# Shaping a nanobody against an acyl-CoA thioester hydrolase

This site posed a problem of mixed chemistry. On the target, an acyl-CoA thioester hydrolase from Micrococcaceae (possibly a single domain of it), acidic and greasy side chains shared a helix beside an exposed strand. A binder had to bury the greasy ones without depriving the polar groups of partners. All structures and outcomes here were computed, and none was measured.

Target sequence: MHTVSLQMRWGDLDQYRHVNNVRYVQYLEDARVRLMHQPISDFAPDHPRGGDTLWDLIGPGKLAFIARQEIEYREATGYSTEPLEVRIGVSSLGASSFDYACEILSEGRLKVVAEVSVVLVDEGTGRPVRLPEALRDALAALSCPPVSLRRRRGAS

Starting nanobody: QVQLVESGGGVVQTGDSLMLSCTVSGHTSSVKVVGWFRQTPRKQREFVAAIYVGSDFEIYGNSVKGRFTVSRDNAKNMVYLRMNSLKPEDTAVYFCAVRLSTGGSLKTAERYNYWGQGTQVTVSS

Computed backbone of the complex, before any changes:
């Protein structure tokens, strides 16, 4: 997994002095934005286009659409002056889609786990677009198991 | 609606520093990204820098990385572009722009929803 450090703000807290659940969605977005715009060499040092970003590999005219997001809140998060850590890996690679497995930690304690499904689409048509091979190779460097999510009894 | 006003442009010498300001007003709660672009008469708008307001994450164009710094003052709804080690090639009209989404590359000018009128920066050799 790749780790992104995010600074918590006092305004992120609810009336019970815990991080508002909506803010976790924002932290997951912040981490994805950073991952998509940083050099590929930061998480895939052997990639031949390590000086480029994931967006450079995708090219123009494409959007990364969030098709599904599953979040489990494991422990309430109080205010901390230490950065939040968002761990991001790739738990699934499809033809035009991939899933992020995410963990959010505060002061070394696991607070949130999430699975985020992303579809690459053509901006003009709105239809799914096949992941370019260079992009697949970069995402494969982040390969990890899915996060453990609670399931209903009898579900796989 | 979001309104943008740039200031701080002018004429400077090669090697000088200059700071541009962007005042962001109106419906500012919807703003996700503030970006800086520049335009010369013969070229398409070039991405300069952007700041993602959620976490103050900064992104730079290759031609300015290491020389320019983007920052913001949330209390004043201001975004700054500090330009160090200026070169004649940095001569352009500089535009502040606002984007309400993060679904594509933050360097893509066509995805920015609101634009300022621009401020001229001229770097003499």
């Amino acid at each position: 997994m790749h780790t992104v450090s995010l600074q918590m703000r006092w305004g992120d807290l609810d009336q019970y002095r815990h991080v508002n659940n909506v803010r976790y969605v924002q932290y997951l977005e912040d981490a994805r934005v950073r991952l998509m715009h940083q050099p590929i060499s930061d998480f895939a040092p052997d990639h031949p286009r390590g000086g480029d970003t994931l967006w450079d590999l995708i090219g123009p005219g494409k959007l990364a659409f969030i098709a599904r997001q599953e979040i489990e809140y494991r422990e309430a998060t109080g205010y901390s002056t230490e950065p939040l850590e968002v761990r991001i890996g790739v738990s699934s690679l499809g033809a035009s889609s991939f899933d992020y497995a995410c963990e959010i930690l505060s002061e070394g304690r696991l607070k949130v786990v999430a699975e985020v499904s992303v579809v690459l689409v053509d901006e003009g048509t709105g239809r799914p677009v096949r992941l370019p091979e260079a992009l697949r190779d970069a995402l494969a460097a982040l390969s990890c198991p899915p996060v453990s999510l609670r399931r209903r009894r009898g579900a796989s | 609606q979001v309104q943008l006003v740039e200031s701080g442009g002018g004429v400077v010498q090669t090697g000088d520093s200059l700071m541009l300001s962007c005042t962001v007003s109106g419906h500012t709660s919807s703003v996700k990204v503030v970006g800086w672009f520049r335009q010369t008469p013969r070229k398409q708008r070039e991405f300069v820098a952007a700041i993602y307001v959620g976490s103050d994450f900064e992104i730079y164009g290759n031609s300015v990385k290491g020389r320019f710094t983007v920052s913001r003052d949330n209390a004043k709804n201001m975004v700054y572009l500090r330009m160090n080690s200026l070169k004649p090639e940095d001569t352009a009209v500089y535009f502040c722009a606002v984007r309400l989404s993060t679904g594509g590359s933050l360097k893509t000018a066509e995805r920015y929803n609101y634009w300022g009128q621009g401020t001229q920066v001229t770097v003499s050799s």

Numbering is sequential along each chain, without an antibody scheme. The nanobody's CDR1 Lys32 formed a salt bridge with target Glu29, CDR2 lay against the helix, and CDR3 reached from helix to strand. Each design was built from, and compared with, the best so far, called the working design.

## The loops along the helix

The design with serine in place of CDR3 Leu106, set against the start, was predicted to be an equivalent binder. Leucine had packed on target His37, whereas serine kept only the backbone hydrogen bond, suggesting that this packing was dispensable. The start remained the working design.

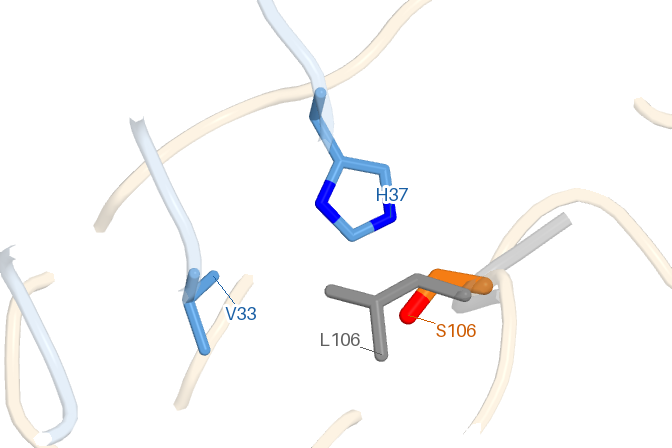
Serine in place of Leu106 near target Val33 and His37, with the old side chain gray, the new one orange and target residues blue. Throughout, dashed lines are the polar contacts of just the one model drawn; the discussion ignores those that don't recur across predictions.

Introducing serine in place of CDR2 Tyr52 gave no real shift in predicted binding, and the swap was not kept. Tyrosine had hydrogen-bonded to target Glu29 and Asp30 and packed on Asp30 and Val33. Serine only grazed Asp30, but binder Ser55 gained a backbone hydrogen bond to that residue, perhaps compensating.

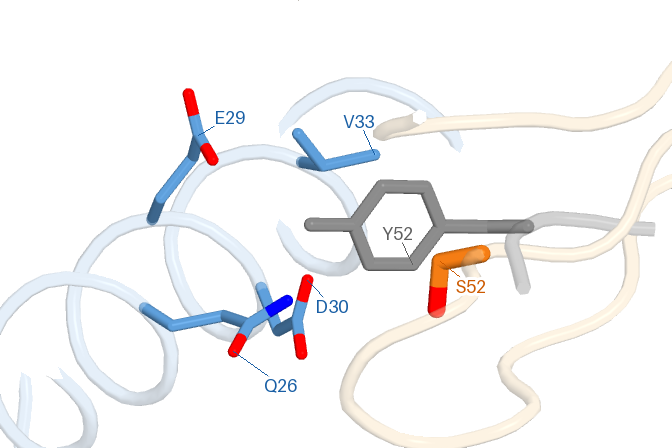
Serine in place of Tyr52, with target Glu29, Asp30 and Val33.

Alanine in place of Tyr52 was expected to bind more weakly than the working design. No reliable pose emerged, so contacts could not explain the loss, though alanine lacks the hydroxyl that tyrosine and serine share.

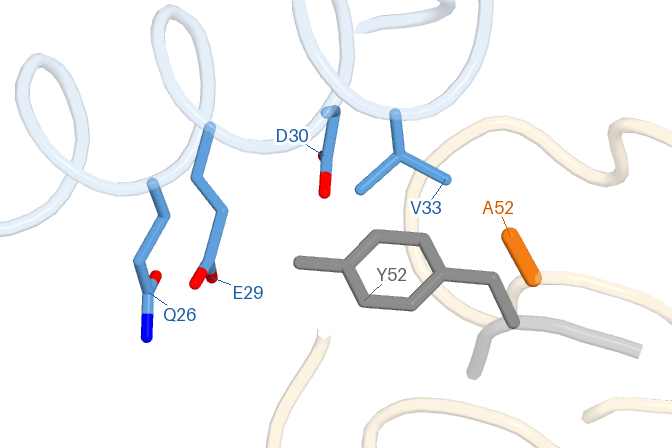
Alanine in place of Tyr52, with target Glu29, Asp30 and Val33.

## CDR3 at the strand

The design with aspartate in place of Gly103 was a far stronger predicted binder and became the working design. Glycine had offered only a backbone hydrogen bond to target Ala64. Aspartate also bonded to that backbone and packed on target Trp55 and Leu63, so it probably filled unused space while keeping the link to the strand.

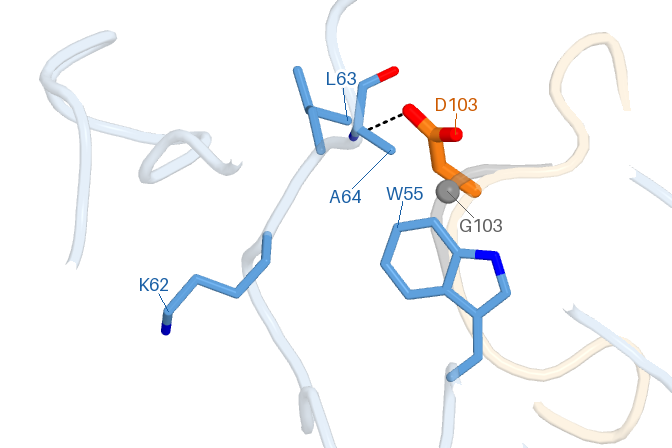
Aspartate in place of Gly103 near target Trp55, Leu63 and Ala64, with the old binder laid onto the new pose.

Introducing tryptophan in place of Asp103 brought a steep decline in predicted binding. Aspartate's contacts gave way to an uncertain pose, and the large ring may have been hard to accommodate.

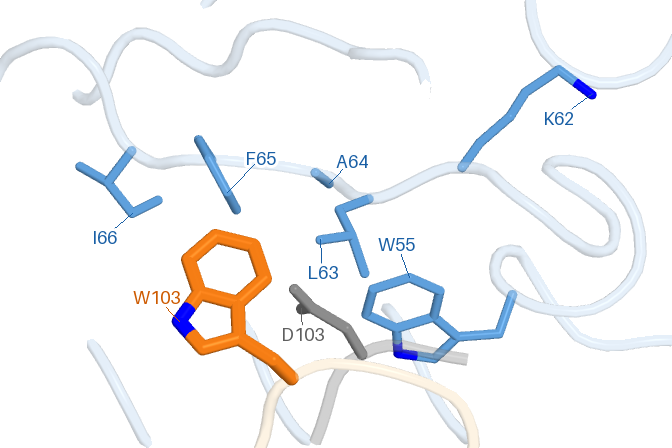
Tryptophan in place of Asp103, with target Trp55, Leu63, Ala64 and Phe65.

## CDR2 and the CDR3 turn

Glutamate in place of Tyr52, together with leucine in place of Gly54, was expected to bind far more weakly. Both original residues had lain by target Asp30, and the variant had no dependable pose. Charge repulsion or crowding was plausible, but neither swap could be blamed alone.

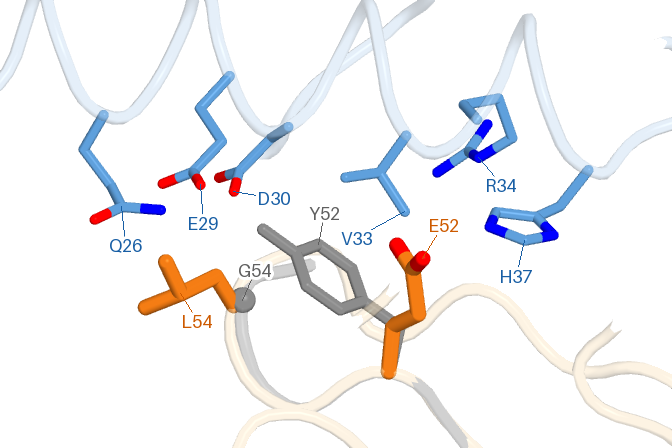
Glutamate in place of Tyr52 and leucine in place of Gly54 near target Glu29 and Asp30, with the variant laid onto the earlier pose.

The design with phenylalanine in place of Gly104 was a much weaker predicted binder. Glycine had only brushed target His37 and Trp55. The ring packed on target Gly61, Lys62 and Leu63, but binder Asp103 lost Trp55 and binder Thr102 lost its backbone bond to His37, suggesting a displaced loop.

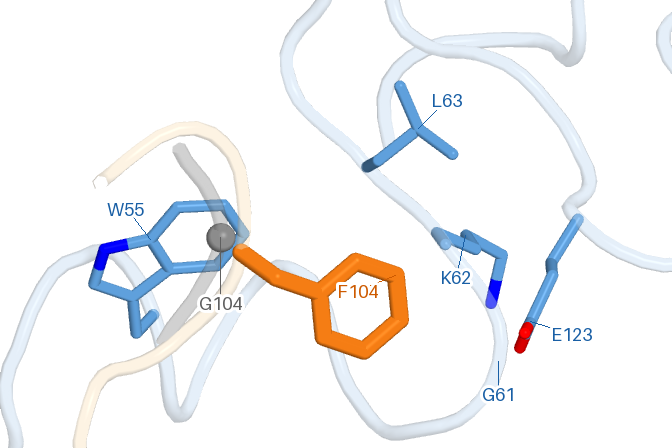
Phenylalanine in place of Gly104 near target Gly61, Lys62 and Leu63, with the old binder laid onto the new pose.

## The rim

Introducing alanine in place of CDR2 Ser55 left predicted binding about level. Serine had made only glancing contact with target Leu6, Asp30 and Arg34, and alanine packed on Asp30. The hydroxyl apparently mattered little, and the working design stood.

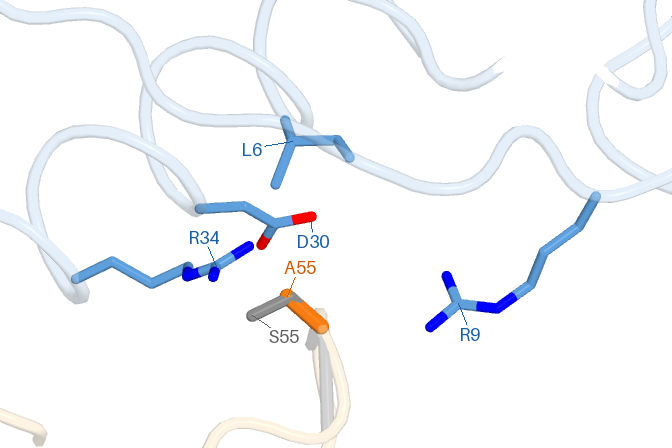
Alanine in place of Ser55, with target Leu6, Asp30 and Arg34.

Lysine in place of CDR3 Arg111 was expected to bind on par with the working design and was not adopted. It lost arginine's hydrogen bond to the backbone of target Lys62 but kept the salt bridge with target Glu123, so either positive side chain seemed to serve.

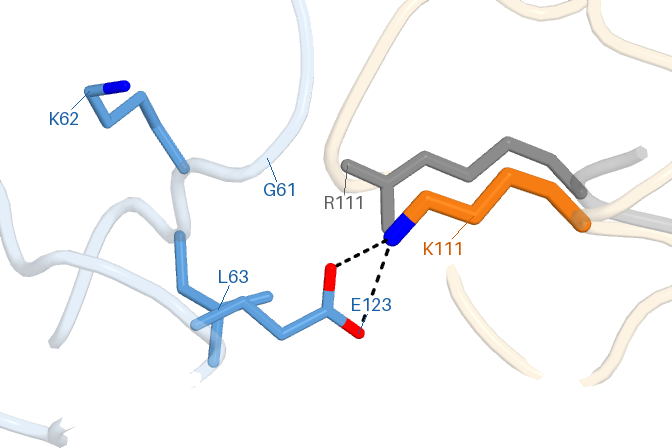
Lysine in place of Arg111, with target Lys62 and Glu123.

## Around Glu29 and the adjoining turn

The design with valine in place of Tyr52 was a far weaker predicted binder. Valine still packed on target Val33 but abandoned Asp30, and the salt bridge from binder Lys32 to target Glu29 disappeared. Like alanine, it probably suited these acids poorly because it had no polar group.

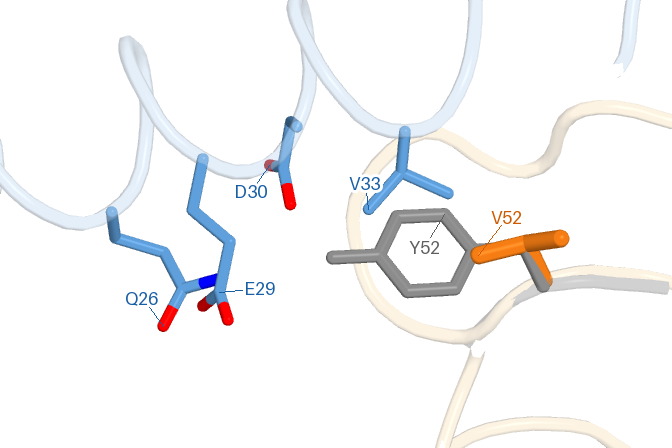
Valine in place of Tyr52, with target Glu29, Asp30 and Val33.

Introducing leucine in place of CDR3 Thr102 produced a large fall in predicted binding. Leucine kept threonine's packing on target Val33 and backbone bond to His37, and added packing on Glu29. Those contacts did not explain the fall, though the longer side chain may have fitted awkwardly.

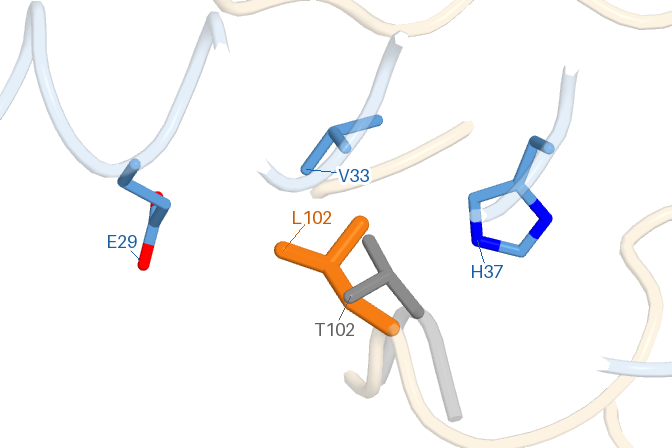
Leucine in place of Thr102, with target Glu29, Val33 and His37.

Leucine in place of Gly104 was expected to bind much more weakly. Unlike glycine, it packed on target Leu63, but binder Asp103 lost both Leu63 and Trp55. As with phenylalanine, bulk appeared to disturb a turn that may depend on glycine's small size or flexibility.

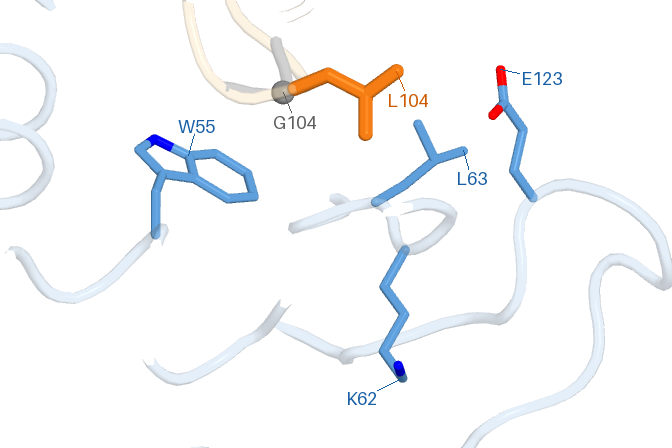
Leucine in place of Gly104 near target Trp55 and Leu63, with the old binder laid onto the new pose.

## The polar patch by Gln26 and Asp30

The design with serine in place of Gly54 was a stronger predicted binder and became the working design. Where glycine had hardly reached target Asp30, serine hydrogen-bonded to Gln26 and Asp30 and, through its backbone, to Arg9. Binder Tyr52 also gained bonds to target Gln26 and Glu29. This network seemingly outweighed losses elsewhere, including binder Asp103's packing on target Trp55.

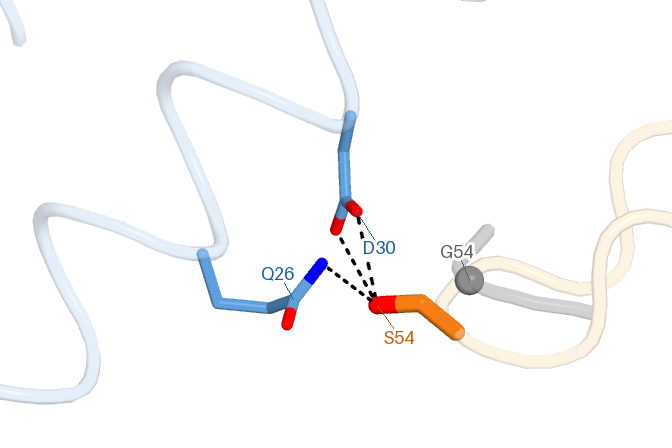
Serine in place of Gly54, with target Gln26 and Asp30.

Introducing threonine in place of Ser54 along with serine in place of Arg111 caused a sharp drop in predicted binding, with no trustworthy pose. The added methyl might have crowded the polar patch, and serine could not form the salt bridge with target Glu123, but the two effects were inseparable.

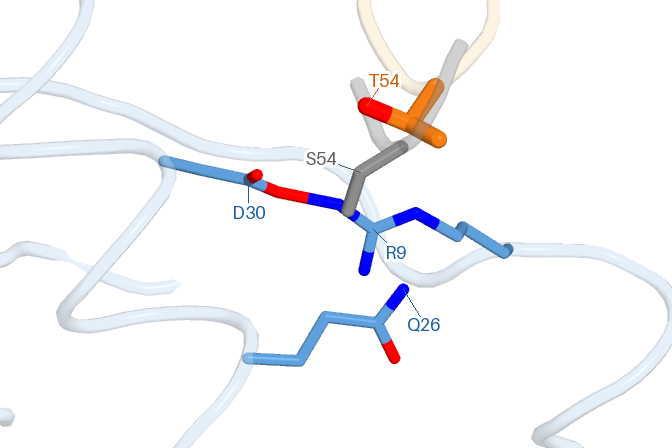
Threonine in place of Ser54, with target Arg9, Gln26 and Asp30.

## CDR3 from helix to strand

Valine in place of Thr102, together with serine in place of Glu110, was expected to bind more strongly, and both were carried forward. Valine traded threonine's hydrogen bond to target Glu29 for packing on it and kept Val33, which binder Phe57 now also touched. Neither residue at binder position 110 made steady contact. Valine's threonine-like shape may have suited the space, but neither swap was tested alone.

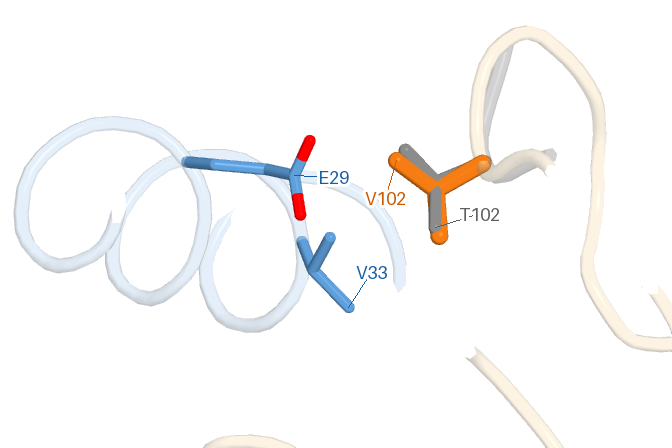
Valine in place of Thr102, with target Glu29 and Val33.

The design with tryptophan in place of Asp103, on this newer background, was a weaker predicted binder. Both residues made a backbone hydrogen bond to target Ala64 and packed on Phe65, so the contacts left the difference unexplained.

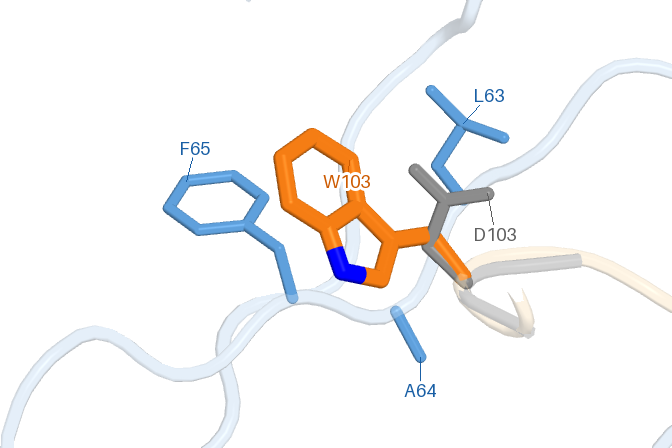
Tryptophan in place of Asp103, with target Leu63, Ala64 and Phe65.

Introducing tyrosine in place of Val102 gave a severe decline in predicted binding. Valine had packed on target Glu29 and Val33, while tyrosine yielded no credible pose. Taken with the leucine result, this suggested room for only a compact side chain.

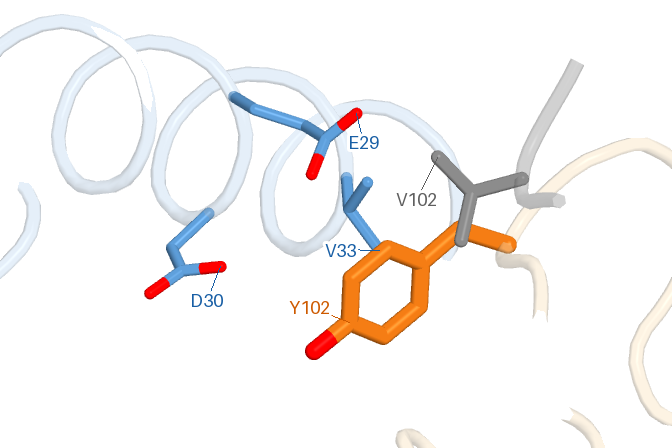
Tyrosine in place of Val102, with target Glu29, Asp30 and Val33.

Isoleucine in place of Ser105, with leucine in place of Arg111, was expected to bind more weakly. Packing on target Trp55 and Leu63, respectively, persisted, but the salt bridge with Glu123 vanished. Losing that charge was a plausible cause, although isoleucine's share remained unknown.

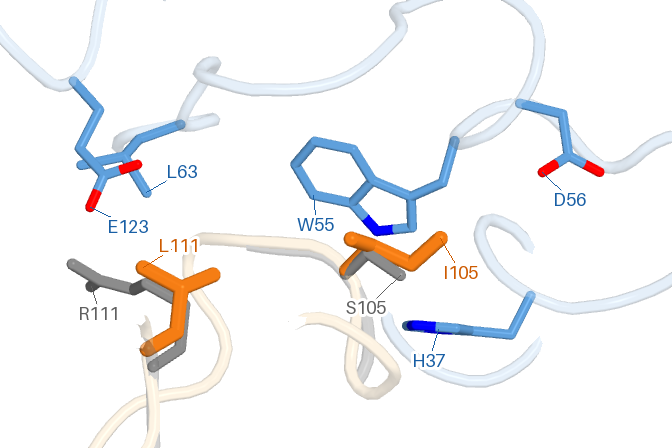
Isoleucine in place of Ser105 and leucine in place of Arg111, with target Trp55, Leu63 and Glu123.

## The whole interface

The best design carried Ser54, Val102, Asp103 and Ser110. It had a confidently modelled interface and was predicted to bind far better than the start.

Its sequence: QVQLVESGGGVVQTGDSLMLSCTVSGHTSSVKVVGWFRQTPRKQREFVAAIYVSSDFEIYGNSVKGRFTVSRDNAKNMVYLRMNSLKPEDTAVYFCAVRLSVDGSLKTASRYNYWGQGTQVTVSS

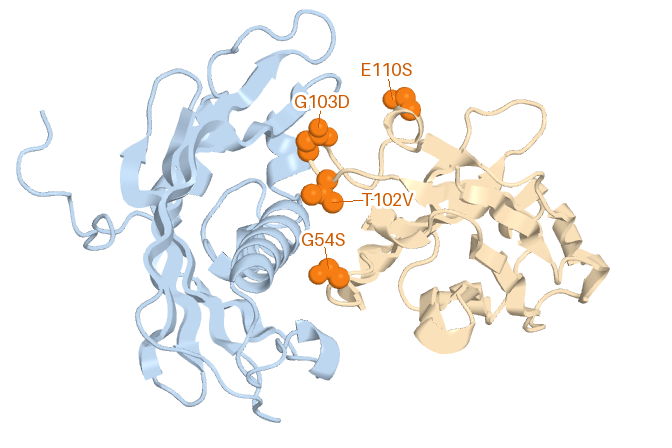
The final complex, with the target pale blue, the binder pale orange and side chains that differ from the start as orange spheres.

Against the target's Gln26, Glu29 and Asp30, the predictions favored hydrogen-bonding partners: tyrosine at binder position 52, where serine was tolerated in the starting design, and serine at 54. Binder Lys32 and Asp56 paired with target Glu29 and Arg9, and binder Phe57 covered target Val33, Arg34 and His37, though none of these was varied.

In CDR3, the predictions favored a compact branched residue at 102, aspartate at 103 beside the target's Ala64 backbone, glycine at 104, and apparently a positive charge at 111 for target Glu123. Binder positions 55 and 106 accepted the small residues tried. The swaps to avoid were alanine or valine at 52 and bulky side chains at 102 through 104, even when they added contacts.